# Side-chain swaps in a minibinder against a DUF559 domain

The site on this DUF559 domain-containing protein from Pseudomonadota posed a mixed chemical problem. Its strands and loops placed small nonpolar side chains and exposed backbone among acidic and basic residues, so a binder had to cover greasy surface without stranding polar groups away from water.

Target sequence: MRGADLVSTRRARHLRRVGTDAEAVLWRQLRARSLQGFKFVRQEPIGPYVVDFVCREKRLIIEVDGGQHAGDPHDRIRDAWLAERQYRVLRFWNNDVLGNTAGVLERIVATLRDDGRRTT

Starting minibinder, 63 residues: NEIEDYIIKQLLELSRKFNQFLKDAFVDGEYSEEETLRMLELYREAFSFWIDALIEEKKRQAQ

Folding the sequences together gives this model.
């Protein structure tokens, strides 16, 4: 094992741990209908893609991201595939989930309640 | 091969998330029996998709 490989491996493990912590924090707020009665499932496949969290009733996907893949073309393909099936994807940075959990939850609730119907 | 590398990446991610699902469903009791069965079926379909994609790519490489 080369020294450069060791450093890269340790950084990758750290980033996975931070993302895992952020996913766990968010899951505690979403599980068991804890967020205003909406049903979320984590690690659910939708077609060939596995999403971090989904509310199928509202077709809302939540992804927690470390930020190292911003602009990845594969994300655009996956998002287009999901959008074709009427899913919306909200992405939050790991640090936002950990440092501003309340703000993340407010954004999720706002999106859950915005279904595009006119109420007037 | 970029295509093969992408397929392998998807299978590895799927495998990692499936392991967490097994823990959630069978160790921690997070899901009902109905939800667990539904999730197993969804994972079977997702794995089948990427395994089929890998088989087809290996066949193309052999031509």
């Amino acid at each position: 094992m080369r020294g450069a490989d060791l450093v890269s491996t340790r950084r990758a493990r750290h980033l996975r741990r931070v993302g895992t912590d952020a996913e766990a924090v968010l899951w505690r707020q979403l599980r068991a209908r804890s967020l205003q009665g909406f049903k979320f499932v984590r690690q659910e496949p939708i077609g060939p893609y596995v999403v971090d969290f989904v509310c199928r009733e509202k077709r809302l996907i939540i992804e927690v991201d470390g930020g190292q893949h911003a602009g990845d073309p594969h994300d655009r393909i996956r998002d287009a595939w999901l959008a074709e099936r009427q899913y919306r994807v909200l992405r939050f940075w790991n640090n936002d989930v950990l440092g501003n959990t309340a703000g993340v939850l407010e954004r999720i609730v706002a999106t859950l309640r915005d279904d595009g119907r006119r109420t007037t | 091969n970029e295509i093969e590398d992408y397929i392998i990446k998807q299978l590895l991610e799927l495998s990692r998330k499936f392991n967490q699902f097994l823990k959630d469903a069978f160790v921690d009791g997070e899901y009902s029996e109905e939800e667990t069965l539904r999730m197993l079926e969804l994972y079977r379909e997702a794995f089948s998709f990427w395994i089929d994609a890998l088989i087809e790519e290996k066949k193309r490489q052999a031509q």

Structures and outcomes alike were computed rather than measured, with each swap's effect inferred from the predicted interface. Every design was made from the best one so far, the incumbent, and compared with it. Swaps always refer to binder residues.

## 1. Glu30→Gln

Glu30, in the binder's loop, formed a salt bridge with target Arg31. With glutamine there, the prediction was about level, and the starting design remained the incumbent. Gln30 hydrogen-bonded to target Trp27 instead, so one polar contact may have compensated for the other.

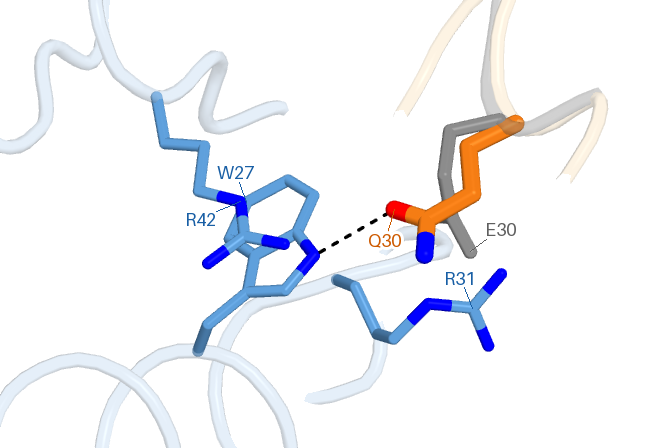
Glu30→Gln near target Trp27, Arg31 and Arg42, with the old side chain gray, the new one orange and target residues blue. Each close-up shows one of several predicted models, with close polar atoms joined by dashes; only those that persist from model to model count as bonds in the text.

## 2. Leu14→Ile

Leu14, on the binder's first helix, rested against target Val50. The swap came out ahead in the prediction and was carried forward. Ile14 kept that contact, while binder Lys17 traded a hydrogen bond to target Gln43 for one to the Val50 backbone. Isoleucine branches closer to the main chain, which may have fitted this patch better.

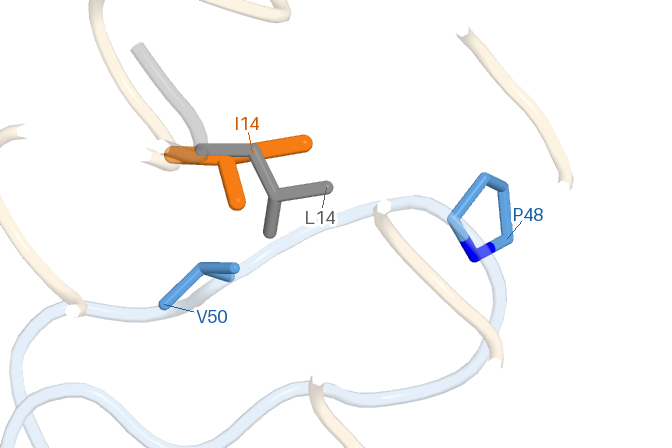
Leu14→Ile beside target Pro48 and Val50.

## 3. Tyr31→Glu and Met39→Lys

The binder's loop residue Tyr31 lay against target Val41, and Met39, on the second helix, covered target Val41, Glu44 and Pro45. The modelled interaction got stronger, and both swaps entered the incumbent.

Glu31 had no lasting target contact, whereas binder Lys39 hydrogen-bonded to the backbone of target Arg42. Binder Lys17 lost its backbone bond, Gln20 its packing against target Arg42, and Glu30 its bridge to target Arg31. Pairing an amine with a backbone carbonyl may have helped, but neither swap can be credited alone.

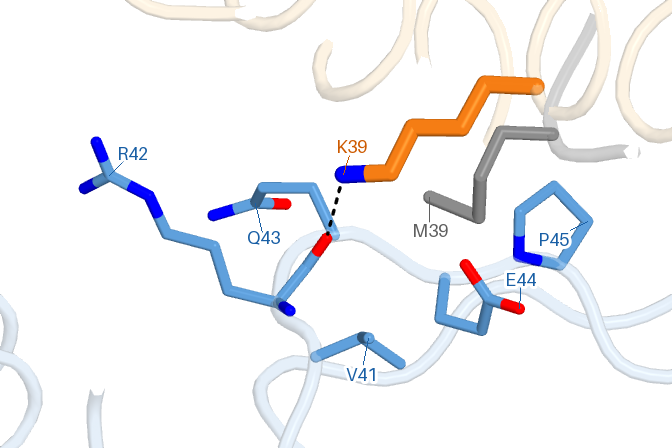
Met39→Lys along the target stretch from Val41 to Pro45.

## 4. Tyr43→Thr

From the binder's second helix, Tyr43 spanned target Pro45 and Val50 and hydrogen-bonded to the backbone of target Gln43. This design fell far behind in the prediction. Thr43 only grazed Pro45, although binder Lys17 regained its bond to the Val50 backbone. Threonine's hydroxyl probably sat on too short a side chain to replace tyrosine's.

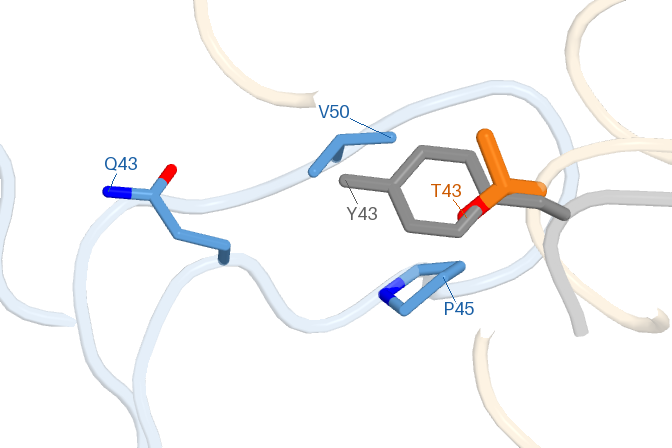
Tyr43→Thr with target Gln43, Pro45 and Val50.

## 5. Tyr43→Val

The same tyrosine, with its ring packing and backbone bond, was next replaced by valine. The modelled interaction got much weaker, so Tyr43 stayed. Val43 contacted only target Pro45. Binder Lys39 gained a bridge to target Glu44, and binder Lys17 bonded to the target's Val50 backbone while nearing its like-charged Arg78. Both replacements suggested that the position needed tyrosine's reach.

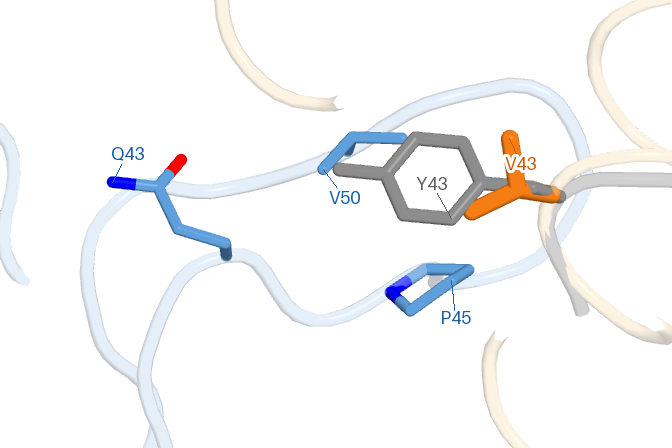
Tyr43→Val with target Gln43, Pro45 and Val50.

## 6. Arg38→Ser

Arg38, on the binder's second helix, paired with target Glu44 but also lay near the positive target Arg56. Serine came out behind in the prediction and was dropped. It made no persistent target contact, suggesting that the salt bridge had been worth more than any relief from repulsion.

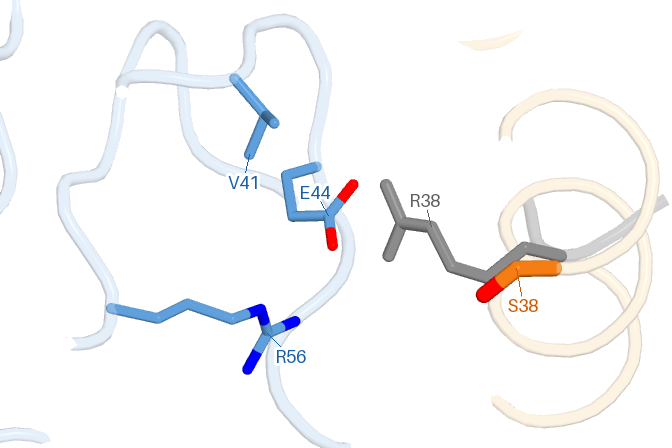
Arg38→Ser near target Val41, Glu44 and Arg56.

## 7. Gln20→Ser and Arg38→His

Gln20, on the binder's first helix, hydrogen-bonded to target Gln43, while Arg38 bridged to target Glu44. Together the swaps weakened the modelled interaction, and neither was kept. Both shorter side chains merely brushed their former partners. Binder Lys39 picked up a bridge to Glu44, apparently without making up the loss, which could not be assigned to either swap alone.

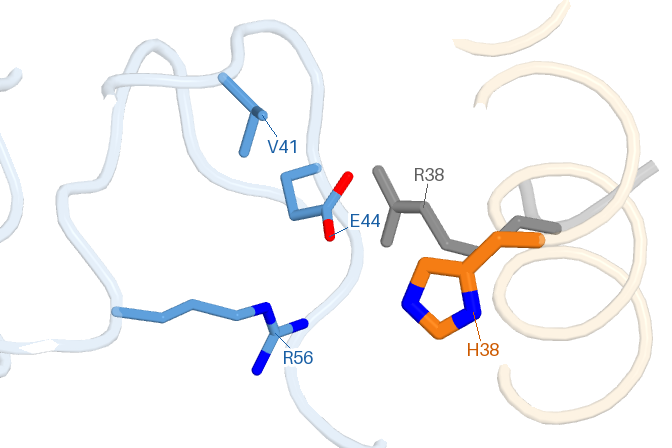
Arg38→His near target Val41, Glu44 and Arg56.

## 8. Trp50→Lys

Trp50, on the binder's second helix, lay over target Pro48 and Tyr49 and hydrogen-bonded to the Pro48 backbone. The prediction put lysine far behind the incumbent. Lys50 retained only the packing against Pro48. A flexible, charged side chain was probably a poor cover for this largely nonpolar surface.

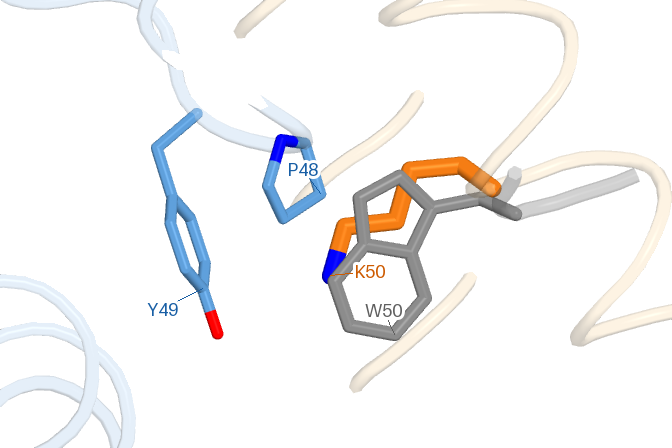
Trp50→Lys beside target Pro48 and Tyr49.

## 9. Trp50→Val

Valine then replaced the same tryptophan over target Pro48 and Tyr49. The modelled interaction was essentially unchanged, and Trp50 was retained. The new valine touched Pro48, binder Gln10 bonded to that residue's backbone, and binder Phe49 reached target Trp81. Meanwhile, binder Ile14 left target Val50, and binder Lys17 and Asp24 lost their bridges to target Asp52 and Arg42. Gains and losses may have balanced, suggesting that lysine's problem went beyond the missing ring.

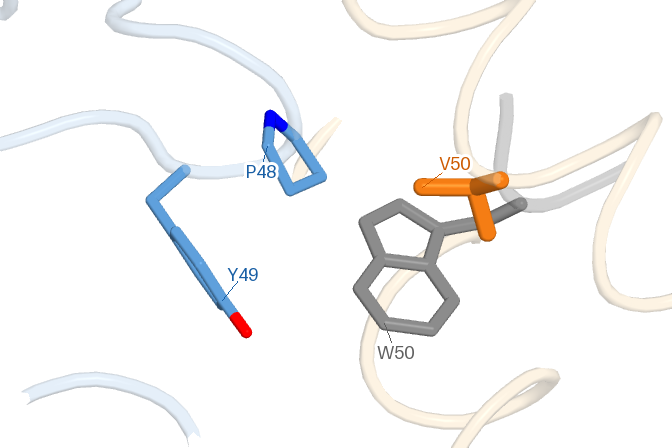
Trp50→Val beside target Pro48 and Tyr49.

## 10. Lys39→Gly

Binder Lys39 donated a hydrogen bond to the backbone of target Arg42. With glycine, the modelled interaction became much weaker, and lysine stayed. Gly39 had no stable contact with the target. The missing bond was a likely cause, and glycine's flexibility may also have loosened the second helix.

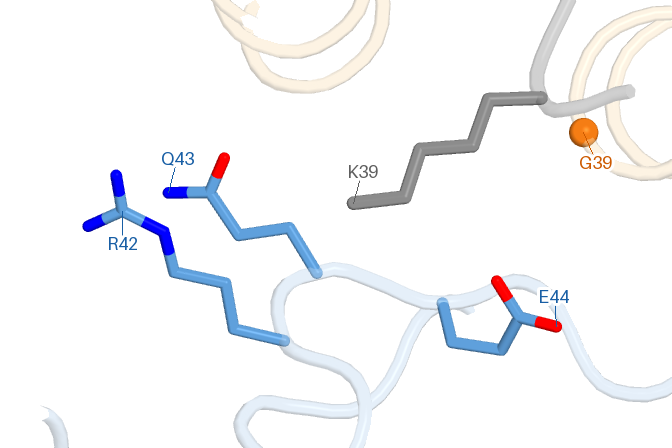
Lys39→Gly with target Arg42, Gln43 and Glu44.

## 11. Arg38→Tyr

This design returned to binder Arg38, bridged to target Glu44 and close to target Arg56. It finished far behind in the prediction and was discarded. Tyr38 leaned on Arg56, and binder Leu42 gained contact with Glu44. The added packing apparently could not replace the charge pairing, though the contacts did not explain why tyrosine cost more than serine.

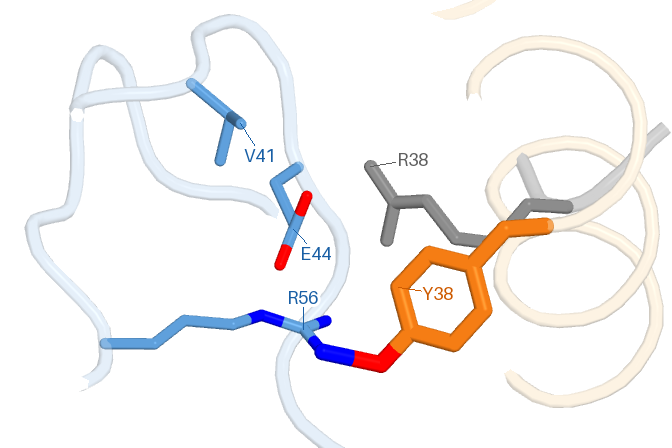
Arg38→Tyr near target Val41, Glu44 and Arg56.

## 12. Glu31→Tyr and Leu42→Glu

Binder Glu31 had no regular partner on the target, while Leu42, on the second helix, sat against target Pro45. The modelled interaction got weaker, leaving the incumbent in place. Tyr31 skimmed target Arg42. Glu42 still touched Pro45 but brought negative charge close to target Glu44, which gained a bridge to binder Lys39. Repulsion between the acids was plausible, although this design did not isolate it.

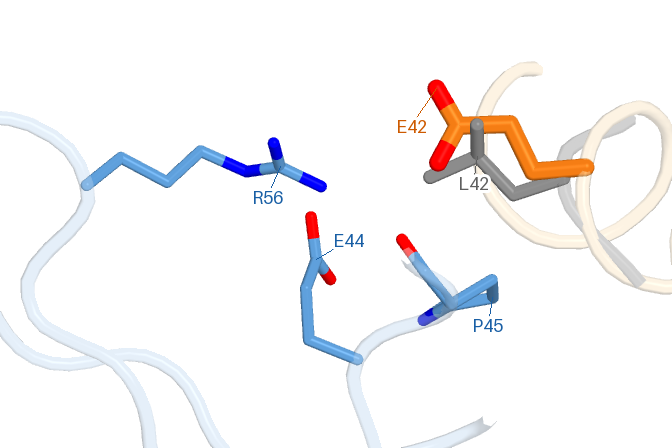
Leu42→Glu with target Glu44, Pro45 and Arg56.

## 13. Lys17→His

On the binder's first helix, Lys17 contacted target Gln43 and Val50, hydrogen-bonded to Gln43 and formed a salt bridge with target Asp52. Histidine came out ahead in the prediction and joined the incumbent. It preserved the hydrogen bond and packing, and lay against Asp52 without the bridge. A compact ring may have fitted this partly polar spot with less loss of flexibility.

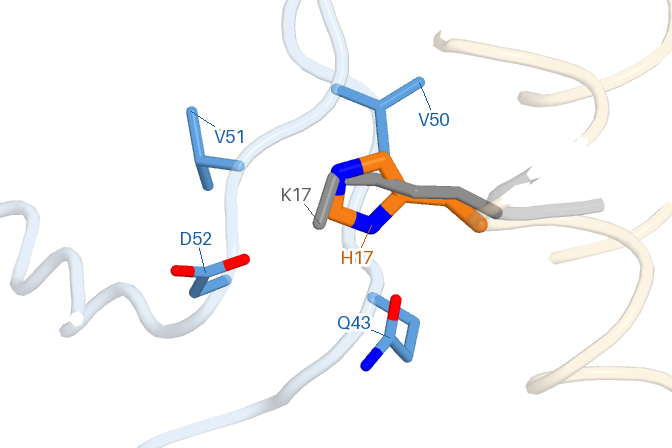
Lys17→His among target Gln43, Val50, Val51 and Asp52.

## 14. Phe49→Ile

Phe49, on the binder's second helix, rested on target Pro48. The prediction scarcely separated this design from the incumbent, so phenylalanine remained. Ile49 made the same contact, and binder Glu35 gained a bridge to target Lys39. Nonpolar bulk seemed sufficient here, with or without a ring.

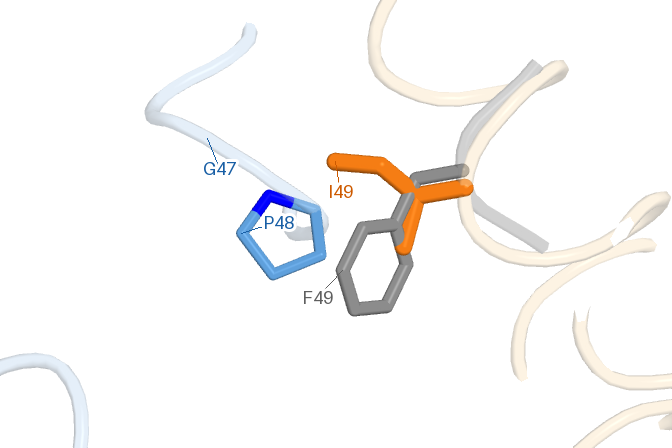
Phe49→Ile beside target Gly47 and Pro48.

## 15. Glu35→Arg

Glu35, on the binder's second helix, sat near the like-charged target Glu44. Reversing its charge weakened the modelled interaction, and the swap was dropped. Arg35 made only glancing contact with target Lys39 and Val41. Binder Arg38 lost its bridge to Glu44, while binder Lys39 packed and paired with that acid instead. The extra positive charge may have disrupted a more useful arrangement.

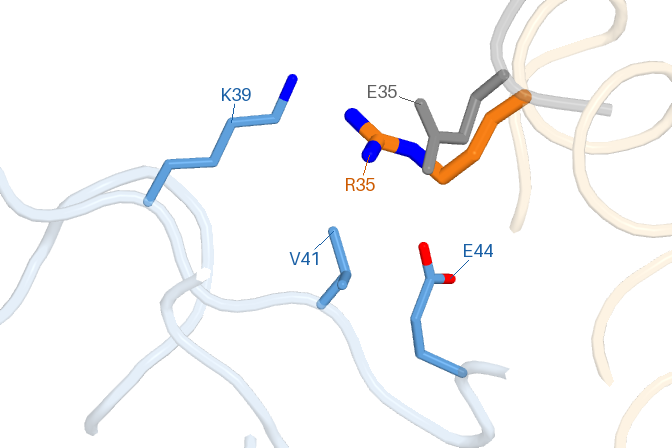
Glu35→Arg near target Lys39, Val41 and Glu44.

## 16. His17→Lys and Leu42→Glu

Binder His17 touched target Gln43, Val50 and Asp52, hydrogen-bonding to Gln43, while binder Leu42 covered target Pro45. The pair came out far behind in the prediction, and neither swap was kept.

Lys17 recovered the Asp52 bridge and bonded to the Val50 backbone instead of Gln43. Glu42 stayed on Pro45 and again approached target Glu44, which paired with binder Lys39. Binder Tyr6 lost its hydrogen bond to target Tyr49 and its contact with target Ile77, and binder Gln10 came away from Tyr49. Losing histidine and adding repulsion probably both contributed.

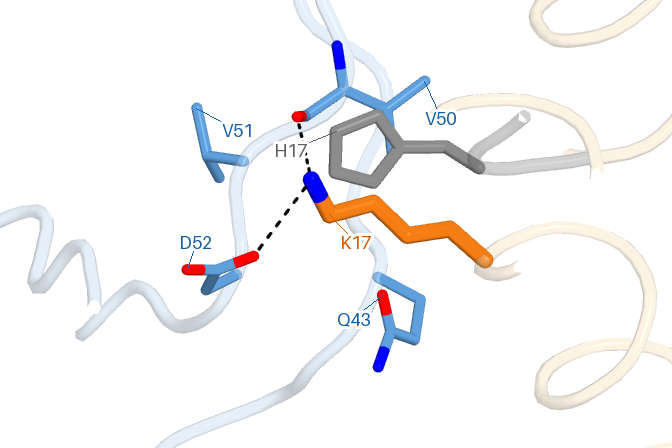
His17→Lys among target Gln43, Val50, Val51 and Asp52.

## The resulting binder and the target's preferences

Design 13 was the best overall, far ahead of the start in the prediction. It carried Leu14→Ile, Lys17→His, Tyr31→Glu and Met39→Lys, and its interface was modelled with confidence.

Final sequence: NEIEDYIIKQLLEISRHFNQFLKDAFVDGEESEEETLRKLELYREAFSFWIDALIEEKKRQAQ

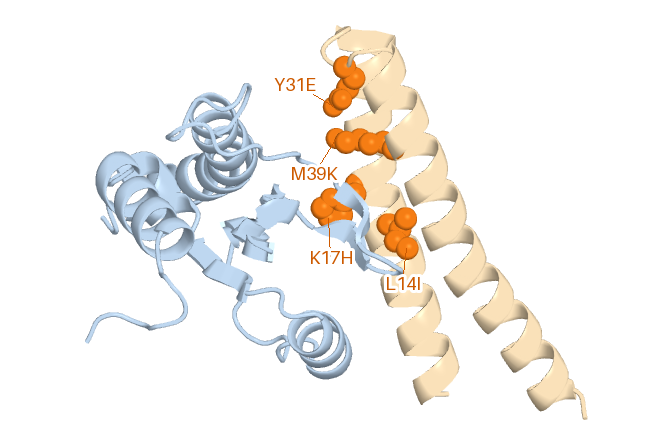
The whole final complex, with the target pale blue, the binder pale orange and side chains that differ from the start as orange spheres.

The predictions favored nonpolar cover for target Pro45, Pro48 and Val50, combined with side chains long enough to reach polar partners. On the binder's second helix, that meant Tyr43 for packing and a backbone hydrogen bond, Lys39 for another backbone bond, and Arg38 to pair with target Glu44. On the first helix, they preferred branched Ile14 and the ring of His17 against target Val50. Binder position 49 accepted phenylalanine or isoleucine, and position 50 tryptophan or valine.

They disfavored short side chains at binder position 43, glycine at 39, lysine at 50, arginine at 35 and every replacement tried for Arg38. Leucine looked safer than an acid at 42, although glutamate appeared there only alongside other swaps.